Side-chain changes in an antibody Fv against the ribonuclease P protein

The target was the protein component of ribonuclease P from Enterobacterales.

Target sequence: MINLAFPRKLRLLTSNDFRSVFKNHHQFGGMQDIIIISRLNTLGHPRLGFTIAKKYIKKAHERNRIKRLIRESFRLKQHNLLTMDFIVFTKKDFTQINNHTIIEILDKVWNDHYRR

Starting Fv, numbered sequentially along each of VH and VL: VH: QVQLVQSGAEVKKPGASVKVSCKASGYTFTDYSIEWVRQAPRQGLEWMGEIIPKAGLIRLNQKFKDRVTMTRDTSTSTVYMELSSLRSEDTAVYYCARITPGSSMAYWGQGTLVTVSS VL: DIVMTQTPLSLSVTPGQPASISCRSSQSLPDIFGITLLYWYLHKPGQPPQLLIYQASKRASGVPDRFSGSGSGTDFTLKISRVEAEDVGVYYCMQSLLGPRTFGGGTKVEIK

Predicted structure:
């Protein structure tokens, strides 16, 4: 049985982890203002971080909805992804966009980072 | 010291292909992307694509997607960019560059002039 | 693609005088953890491009302090406080937020 959990080891945890990715990232990625920044790591598995700014999504429950969608899409793809550290962020309000559409955007973004 | 050394100038006819090499030294080859940028005479800089050597992952400017391939040889720390179906407007200096702290292209090869003429 | 528009297309500057170059992006380049993915390069004929400013405002190693970058959102500026002869060349802004990486059209700086 393939393990699709999202344990702590799959998460970017510290400010230094985030800064390291931003500092040396491949800035390719993103669609419709969902942006992904990534960097190869040496851990043997991918990691996920995200930042959803109040500036773009003002209501906390909407930020939590977007966070949940990002986590879920990553969790389901984790074994197909390159061993990279990923940061996902948005620069647009997604309150008008349903979950299915956001998942489709995320799936396309993740597809560019699959191992072969 | 980080160094990128490119292959020499080439003269090609329309319809041919050219393969430019970029040999890296002074750092761990697989830790950083290599970018390709060109400049045609009297034109601006144009990003062509990048390769992540560890994974062989290639990201290309859509303009070149059908004509450009990029490969790497980790045993020689070398990346290659091949441009096919050459046209006169592909006459340019082609640069490789390493992405570096701050996500910038701070280390550049010396450039490779490719001339496409009939 | 994010379009980068530079103005002016050329500058003719008396030595020792300031110069200012504008770069405008077609989409916002947001500040993320103090990082804005906007860069300035100087390209002299016969040489590879030289990084001057990274992340909108940070000088690259070895770049004189007469060069400074500023701006946010869609509007960015490179300033040279006192133009010197070695500053002649074409200046390009570049964004690295979204692929493809895109350069401005360039600003040629000459000495009067």
């Amino acid at each position: 049985m393939i393990n699709l959990a999202f344990p702590r080891k799959l998460r970017l945890l510290t400010s230094n982890d985030f800064r390291s990715v931003f500092k040396n990232h491949h800035q390719f990625g993103g669609m419709q203002d969902i942006i992904i920044i990534s960097r190869l790591n040496t851990l043997g598995h991918p990691r996920l971080g995200f930042t959803i700014a109040k500036k773009y999504i003002k209501k906390a429950h909407e930020r939590n909805r977007i966070k949940r969608l990002i986590r879920e899409s990553f969790r389901l793809k984790q074994h197909n992804l390159l061993t990279m550290d990923f940061i996902v962020f948005t620069k647009k309000d997604f309150t008008q966009i349903n979950n299915h559409t956001i998942i489709e955007i995320l799936d396309k973004v993740w597809n560019d980072h699959y191992r072969r | 010291q980080v160094q990128l050394v490119q292959s020499g100038a080439e003269v090609k006819k329309p319809g041919a292909s050219v393969k430019v090499s970029c040999k890296a030294s002074g750092y761990t080859f697989t830790d950083y992307s290599i970018e390709w940028v060109r400049q045609a005479p009297r034109q601006g800089l144009e990003w062509m694509g990048e390769i992540i050597p560890k994974a062989g992952l290639i990201r290309l400017n859509q303009k070149f997607k059908d004509r450009v391939t990029m490969t790497r040889d980790t045993s020689t720390s070398t990346v290659y960019m091949e441009l096919s179906s050459l046209r006169s407007e592909d006459t340019a200096v082609y640069y490789c560059a390493r992405i570096t702290p701050g996500s910038s292209m701070a280390y550049w090869g010396q450039g490779t002039l490719v001339t496409v003429s009939s | 693609d994010i379009v980068m528009t530079q103005t002016p297309l050329s500058l003719s500057v008396t030595p020792g005088q300031p110069a200012s170059i504008s770069c405008r992006s077609s989409q916002s380049l947001p500040d993320i953890f103090g990082i804005t993915l906007l860069y300035w390069y100087l390209h002299k004929p016969g040489q590879p491009p030289q990084l001057l400013i990274y992340q909108a405002s940070k000088r690259a190693s070895g770049v004189p302090d007469r060069f400074s970058g500023s701006g946010s959102g869609t509007d960015f500026t490179l300033k040279i406080s006192r133009v010197e002869a070695e500053d002649v060349g074409v200046y390009y802004c570049m964004q690295s937020l979204l692929g493809p990486r895109t350069f401005g059209g360039g600003t040629k700086v000459e000495i009067k």

All structures and effects on binding described here were computer predictions, not laboratory measurements.

The first step made the change L97F in VL of the starting design, which served as the template, and the modelled interface deteriorated. Leu97, in CDR-L3, had rested against Ile35 on a strand of the target. With phenylalanine there, the Fv could not be placed reliably. The rigid aromatic ring may have been too bulky for a site that suited leucine, which was kept.

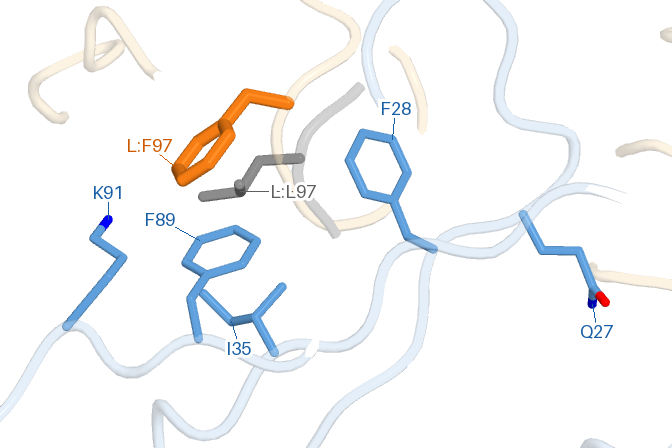
VL L97F, with the old side chain in gray, the new one in orange, and target Gln27, Phe28, Ile35, Phe89 and Lys91 in blue. Only one of the repeated predictions is pictured each time, with dashes for its possible hydrogen bonds; the description keeps to bonds found in a majority of the models.

The second step, VL F33I in CDR-L1, improved the modelled interface. Phenylalanine had touched target Phe18, Phe22 and Thr51; isoleucine kept both aromatic partners and exchanged Thr51 for Arg19. Nearby, VL Pro30 reached target Phe89 and VL Leu37 reached target Phe22, although some contacts elsewhere were lost, including hydrogen bonds to target His25 and Lys91. The smaller branched side chain probably let the loop settle better against the target's helix. This variant became the template.

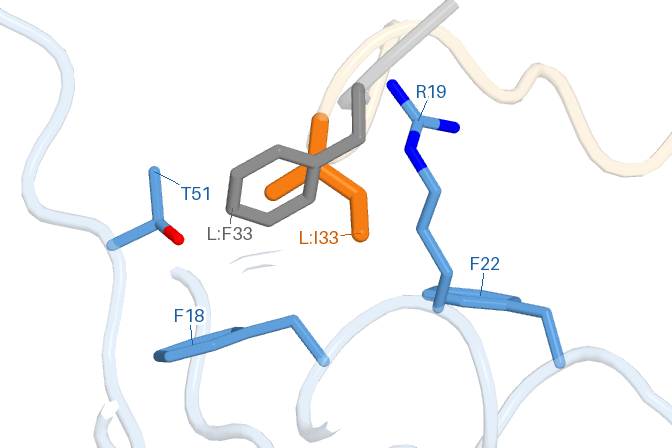
VL F33I beside target Phe18, Arg19, Phe22 and Thr51.

With VH I99T in CDR-H3, the modelled interface deteriorated sharply. Isoleucine had only grazed target Asn24, yet the threonine variant gave no dependable binding arrangement. So faint a contact hardly explained the loss, though isoleucine may have supported the shape of the loop as it then stood. The template was unchanged.

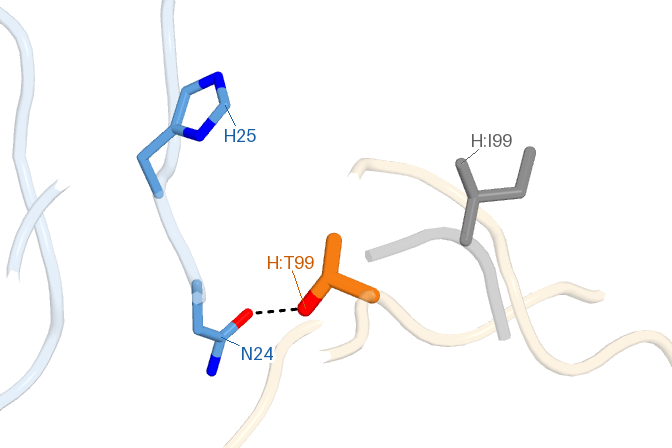
VH I99T near target Asn24 and His25.

VH S103V, farther along CDR-H3, also caused a large deterioration. In this template the serine merely brushed target Lys23, and with valine the position of the Fv became uncertain. Valine is wider than serine and has no hydroxyl, so crowding or lost hydrogen-bonding capacity could have been responsible. Serine stayed.

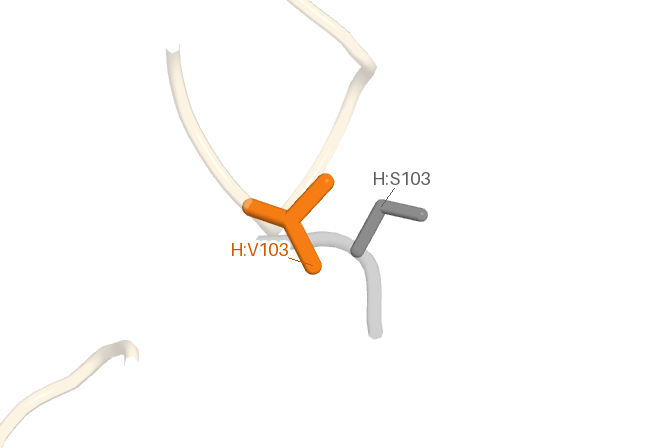
VH S103V, with no target residue close enough to be drawn.

Next came VL I35Y in CDR-L1, which left the modelled interface about the same. Both side chains lay against target Phe22, and VL Leu98 regained a contact with target Ile35. The tyrosine ring apparently supplied the same kind of nonpolar contact as isoleucine without adding an advantage, and the change was not carried forward.

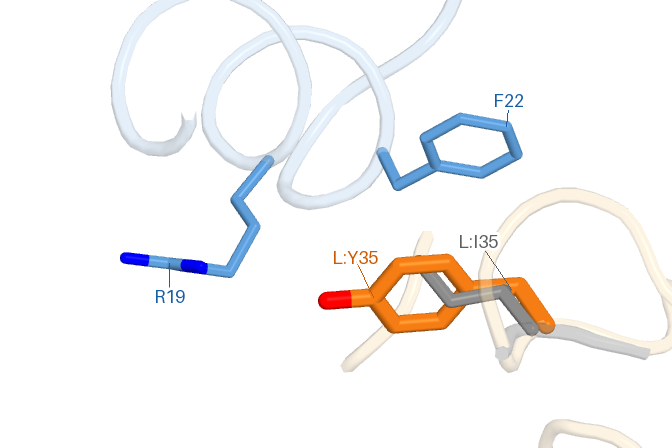
VL I35Y alongside target Arg19 and Phe22.

The modelled interface deteriorated severely after VL G99V in CDR-L3. The glycine backbone had formed a hydrogen bond with the backbone of target Phe28, whereas the valine variant yielded no trustworthy complex. Such pairing brings two main chains close together, and a larger residue plausibly obstructed that approach or restricted the turn of the loop. The template kept its glycine.

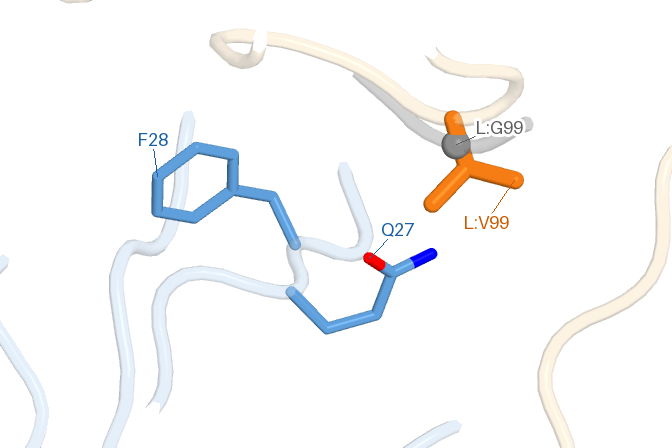
VL G99V next to target Gln27 and Phe28.

VH L57Y, in CDR-H2, made no appreciable difference to the modelled interface. Tyrosine preserved leucine's contact with target Leu82 and added a hydrogen bond to the backbone of target Asp112. However, VH Arg59 lost its own bond to that backbone while gaining contact with target Phe28. The gains and losses seem to have cancelled, and leucine was retained.

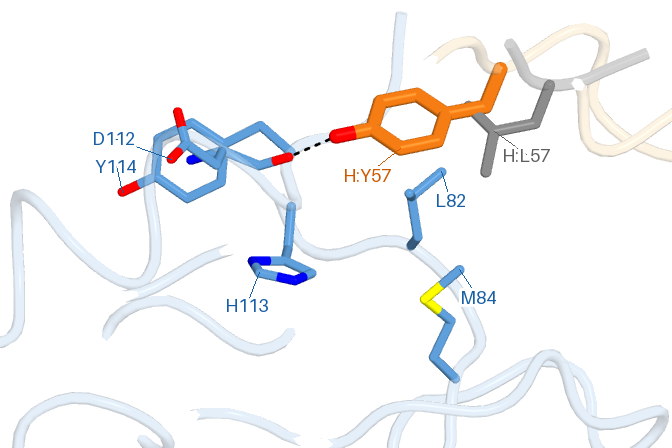
VH L57Y among target Leu82, Met84, Asp112, His113 and Tyr114.

In the eighth step, VL L37H in CDR-L1, the modelled interface deteriorated greatly. Leucine had pressed against target Phe22; with histidine, no reliable placement emerged. A polar imidazole is costly to bury without suitable hydrogen-bond partners, which may have made it a poor fit beside this hydrophobic ring. The change was dropped.

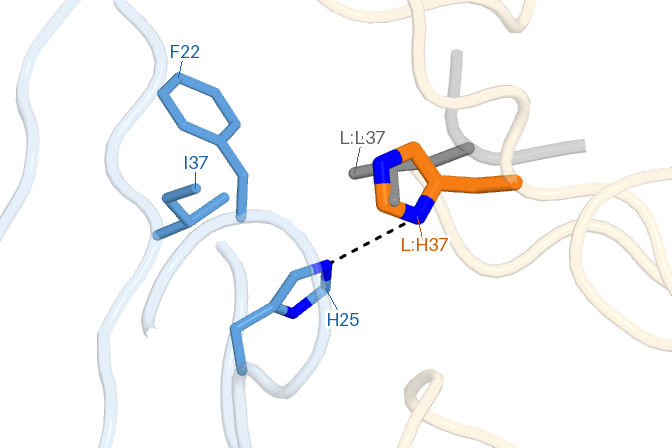
VL L37H with target Phe22, His25 and Ile37.

VH T100G in CDR-H3 brought an improvement in the modelled interface. Threonine had sat against target Asn24, while glycine only skimmed that residue and Lys23. The gains lay elsewhere: VH Ser103 recovered its hydrogen bond to target His25, VL Gln27 its bond to target Lys91, and VH Arg59 its contact with target Phe28, although VH Lys54 left target Leu40. Removing the side chain perhaps gave the loop room or flexibility to seat the Fv better. This became the new template.

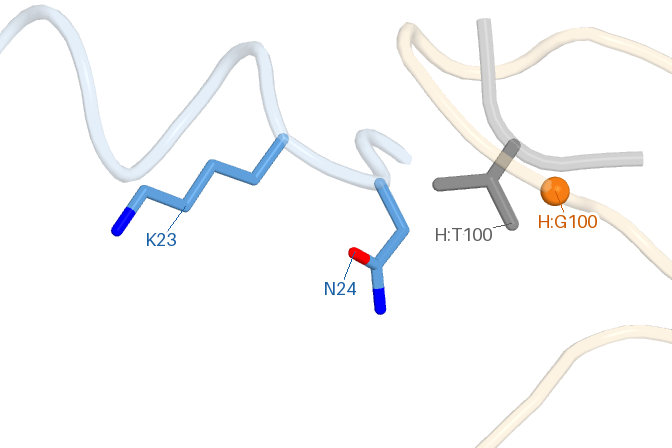
VH T100G close to target Lys23 and Asn24.

VH I99T was then tried on this template, and the modelled interface improved. Isoleucine had by now come to lie against target Asn24, and threonine replaced that contact with a hydrogen bond, a natural match between a hydroxyl and a polar residue. The only difference from the third step was glycine at VH position 100, so the effect of threonine depended on its neighbor. Presumably the more flexible loop could orient the hydroxyl usefully. The change joined the template.

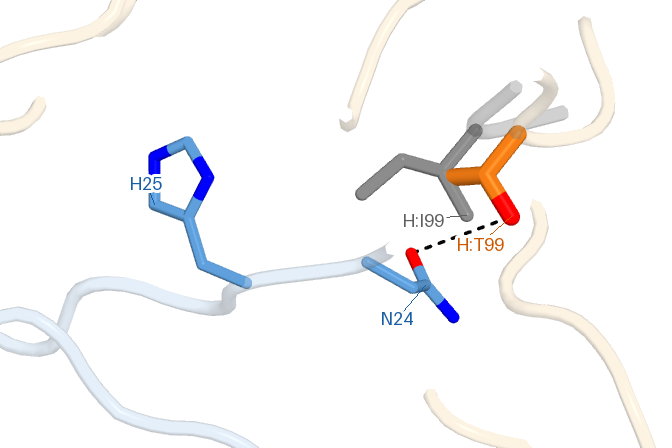
VH I99T shown with target Asn24 and His25.

VL L97P in CDR-L3 led to a steep deterioration. Leucine's packing against target Ile35 gave way to glancing contacts with target Ile35, Ile37 and Phe89. Neighboring VL Ser96 lost its backbone hydrogen bond to target His25, and VH Ser103 lost bonds to the backbone of target Phe22 and Asn24. Proline was probably too short to fill the site and may also have bent the loop. Leucine remained, having outperformed both a larger and a smaller replacement.

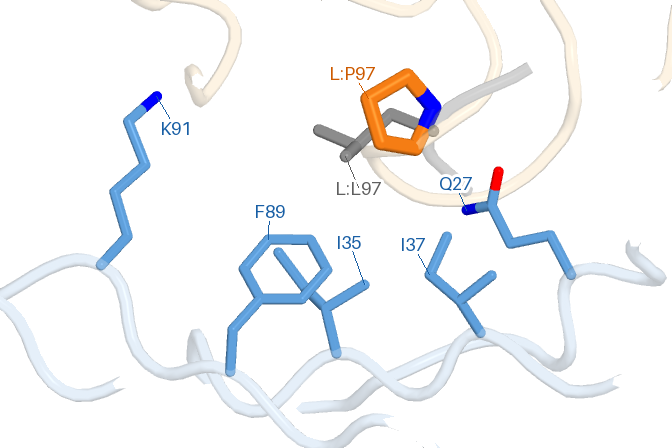
VL L97P amid target Gln27, Ile35, Ile37, Phe89 and Lys91.

After VL G99P in the same loop, the modelled interface deteriorated. In this template glycine only lightly touched target Gln27 and Gly29, and proline made fuller contact with target Phe28 and Gly29. VH Arg59 traded target Phe28 for a salt bridge to Asp112, but VH Glu50 lost contact with target His26, and VH Thr99 lost its bond to target Asn24. As with valine, added bulk or a restricted backbone seemed to disturb the wider fit, so glycine was kept.

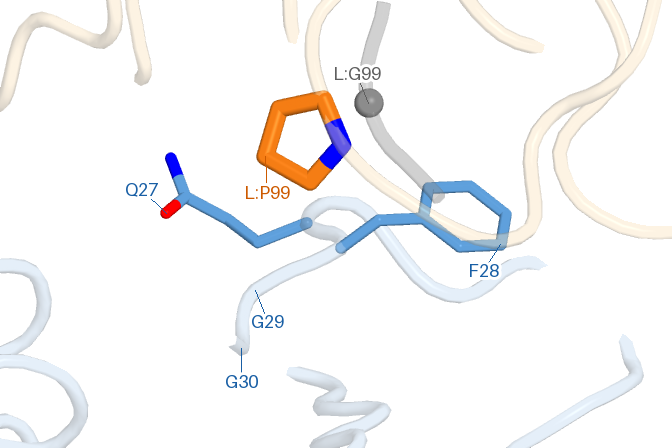
VL G99P beside target Gln27, Phe28, Gly29 and Gly30.

The thirteenth step introduced VL I35L in CDR-L1, and the modelled interface deteriorated markedly. Leucine touched target Phe22 just as isoleucine had, and no other contact changed, so the contacts did not explain the result. Because tyrosine had been tolerated here in an earlier template, a simple rule about size or branching would not serve either. Isoleucine stayed in place.

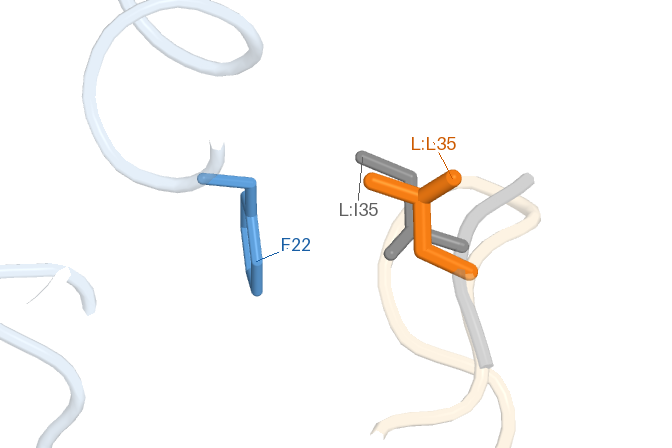
VL I35L next to target Phe22.

VL I33F restored the starting residue in CDR-L1 and produced a large deterioration. Isoleucine had lain across target Phe18, Arg19 and Phe22. Phenylalanine touched target Phe18 and Thr51, and its backbone bonded to target Arg19, but it no longer met Phe22. VH Thr99 and Ser103 also lost their hydrogen bonds to target Asn24. In agreement with the second step, this suggested that the smaller side chain fitted the helix better, and the template kept it.

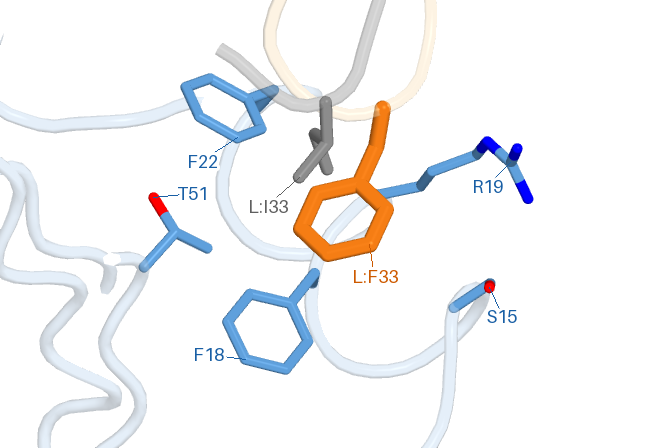
VL I33F with target Ser15, Phe18, Arg19, Phe22 and Thr51.

With VH S103G in CDR-H3, the modelled interface deteriorated. In this template serine formed hydrogen bonds along the target backbone from Phe22 to His25, and to the His25 side chain. Glycine barely reached that stretch, and the bonds from VH Thr99 to target Asn24 and from the VL Ser96 backbone to target His25 disappeared too. Taken with the valine result, this pointed to the value of a small side chain bearing a hydroxyl. Serine was retained.

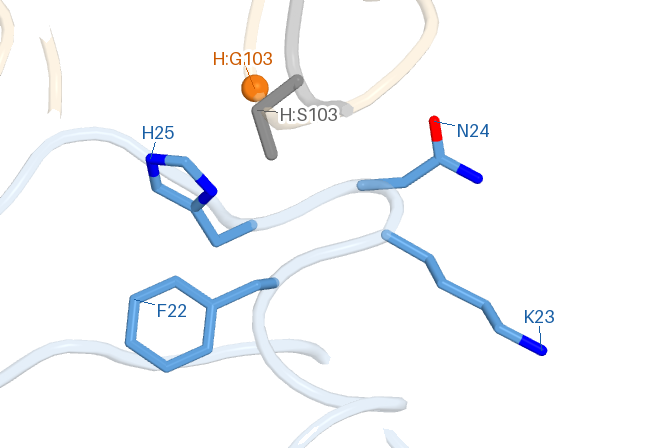
VH S103G along target Phe22, Lys23, Asn24 and His25.

The best design overall was the template from the tenth step, combining VL F33I with VH I99T/T100G. Its modelled interface was greatly improved over the start, although confidence in that interface was only moderate.

Final Fv: VH: QVQLVQSGAEVKKPGASVKVSCKASGYTFTDYSIEWVRQAPRQGLEWMGEIIPKAGLIRLNQKFKDRVTMTRDTSTSTVYMELSSLRSEDTAVYYCARTGPGSSMAYWGQGTLVTVSS VL: DIVMTQTPLSLSVTPGQPASISCRSSQSLPDIIGITLLYWYLHKPGQPPQLLIYQASKRASGVPDRFSGSGSGTDFTLKISRVEAEDVGVYYCMQSLLGPRTFGGGTKVEIK

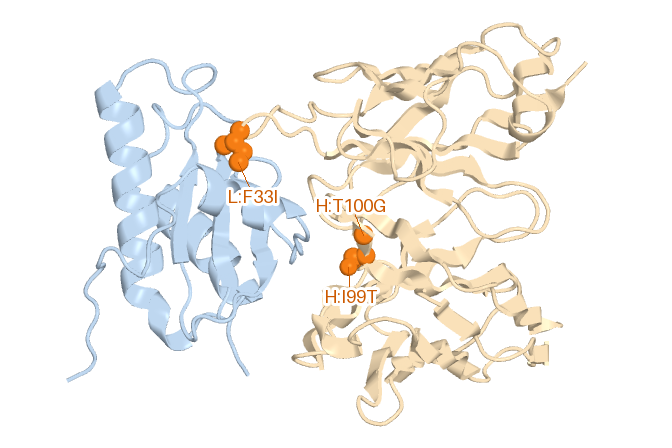
The whole final complex, with the target in pale blue, the Fv in pale orange, and the side chains that differ from the start as orange spheres.

Against this target, the predictions favored a hydrophobic CDR-L1 over the helix bearing target Phe18 and Phe22. That meant isoleucine rather than phenylalanine at VL position 33, leucine rather than histidine at VL 37, and isoleucine at VL 35, where tyrosine was tolerated but leucine was not. In CDR-L3 they favored VL Leu97 against target Ile35, avoiding phenylalanine and proline, and VL Gly99 beside the target loop around Phe28, avoiding valine and proline.

The target stretch from Lys23 to His25 called for small, hydrogen-bonding partners in CDR-H3. The predictions preferred VH Ser103 to valine or glycine, preferred VH Gly100 to threonine, and favored VH Thr99 only with that glycine beside it. VH position 57, against target Leu82, accepted leucine or tyrosine. Overall, predicted binding was best with aliphatic side chains on the target's hydrophobic patches and a flexible, hydroxyl-bearing loop along its exposed backbone.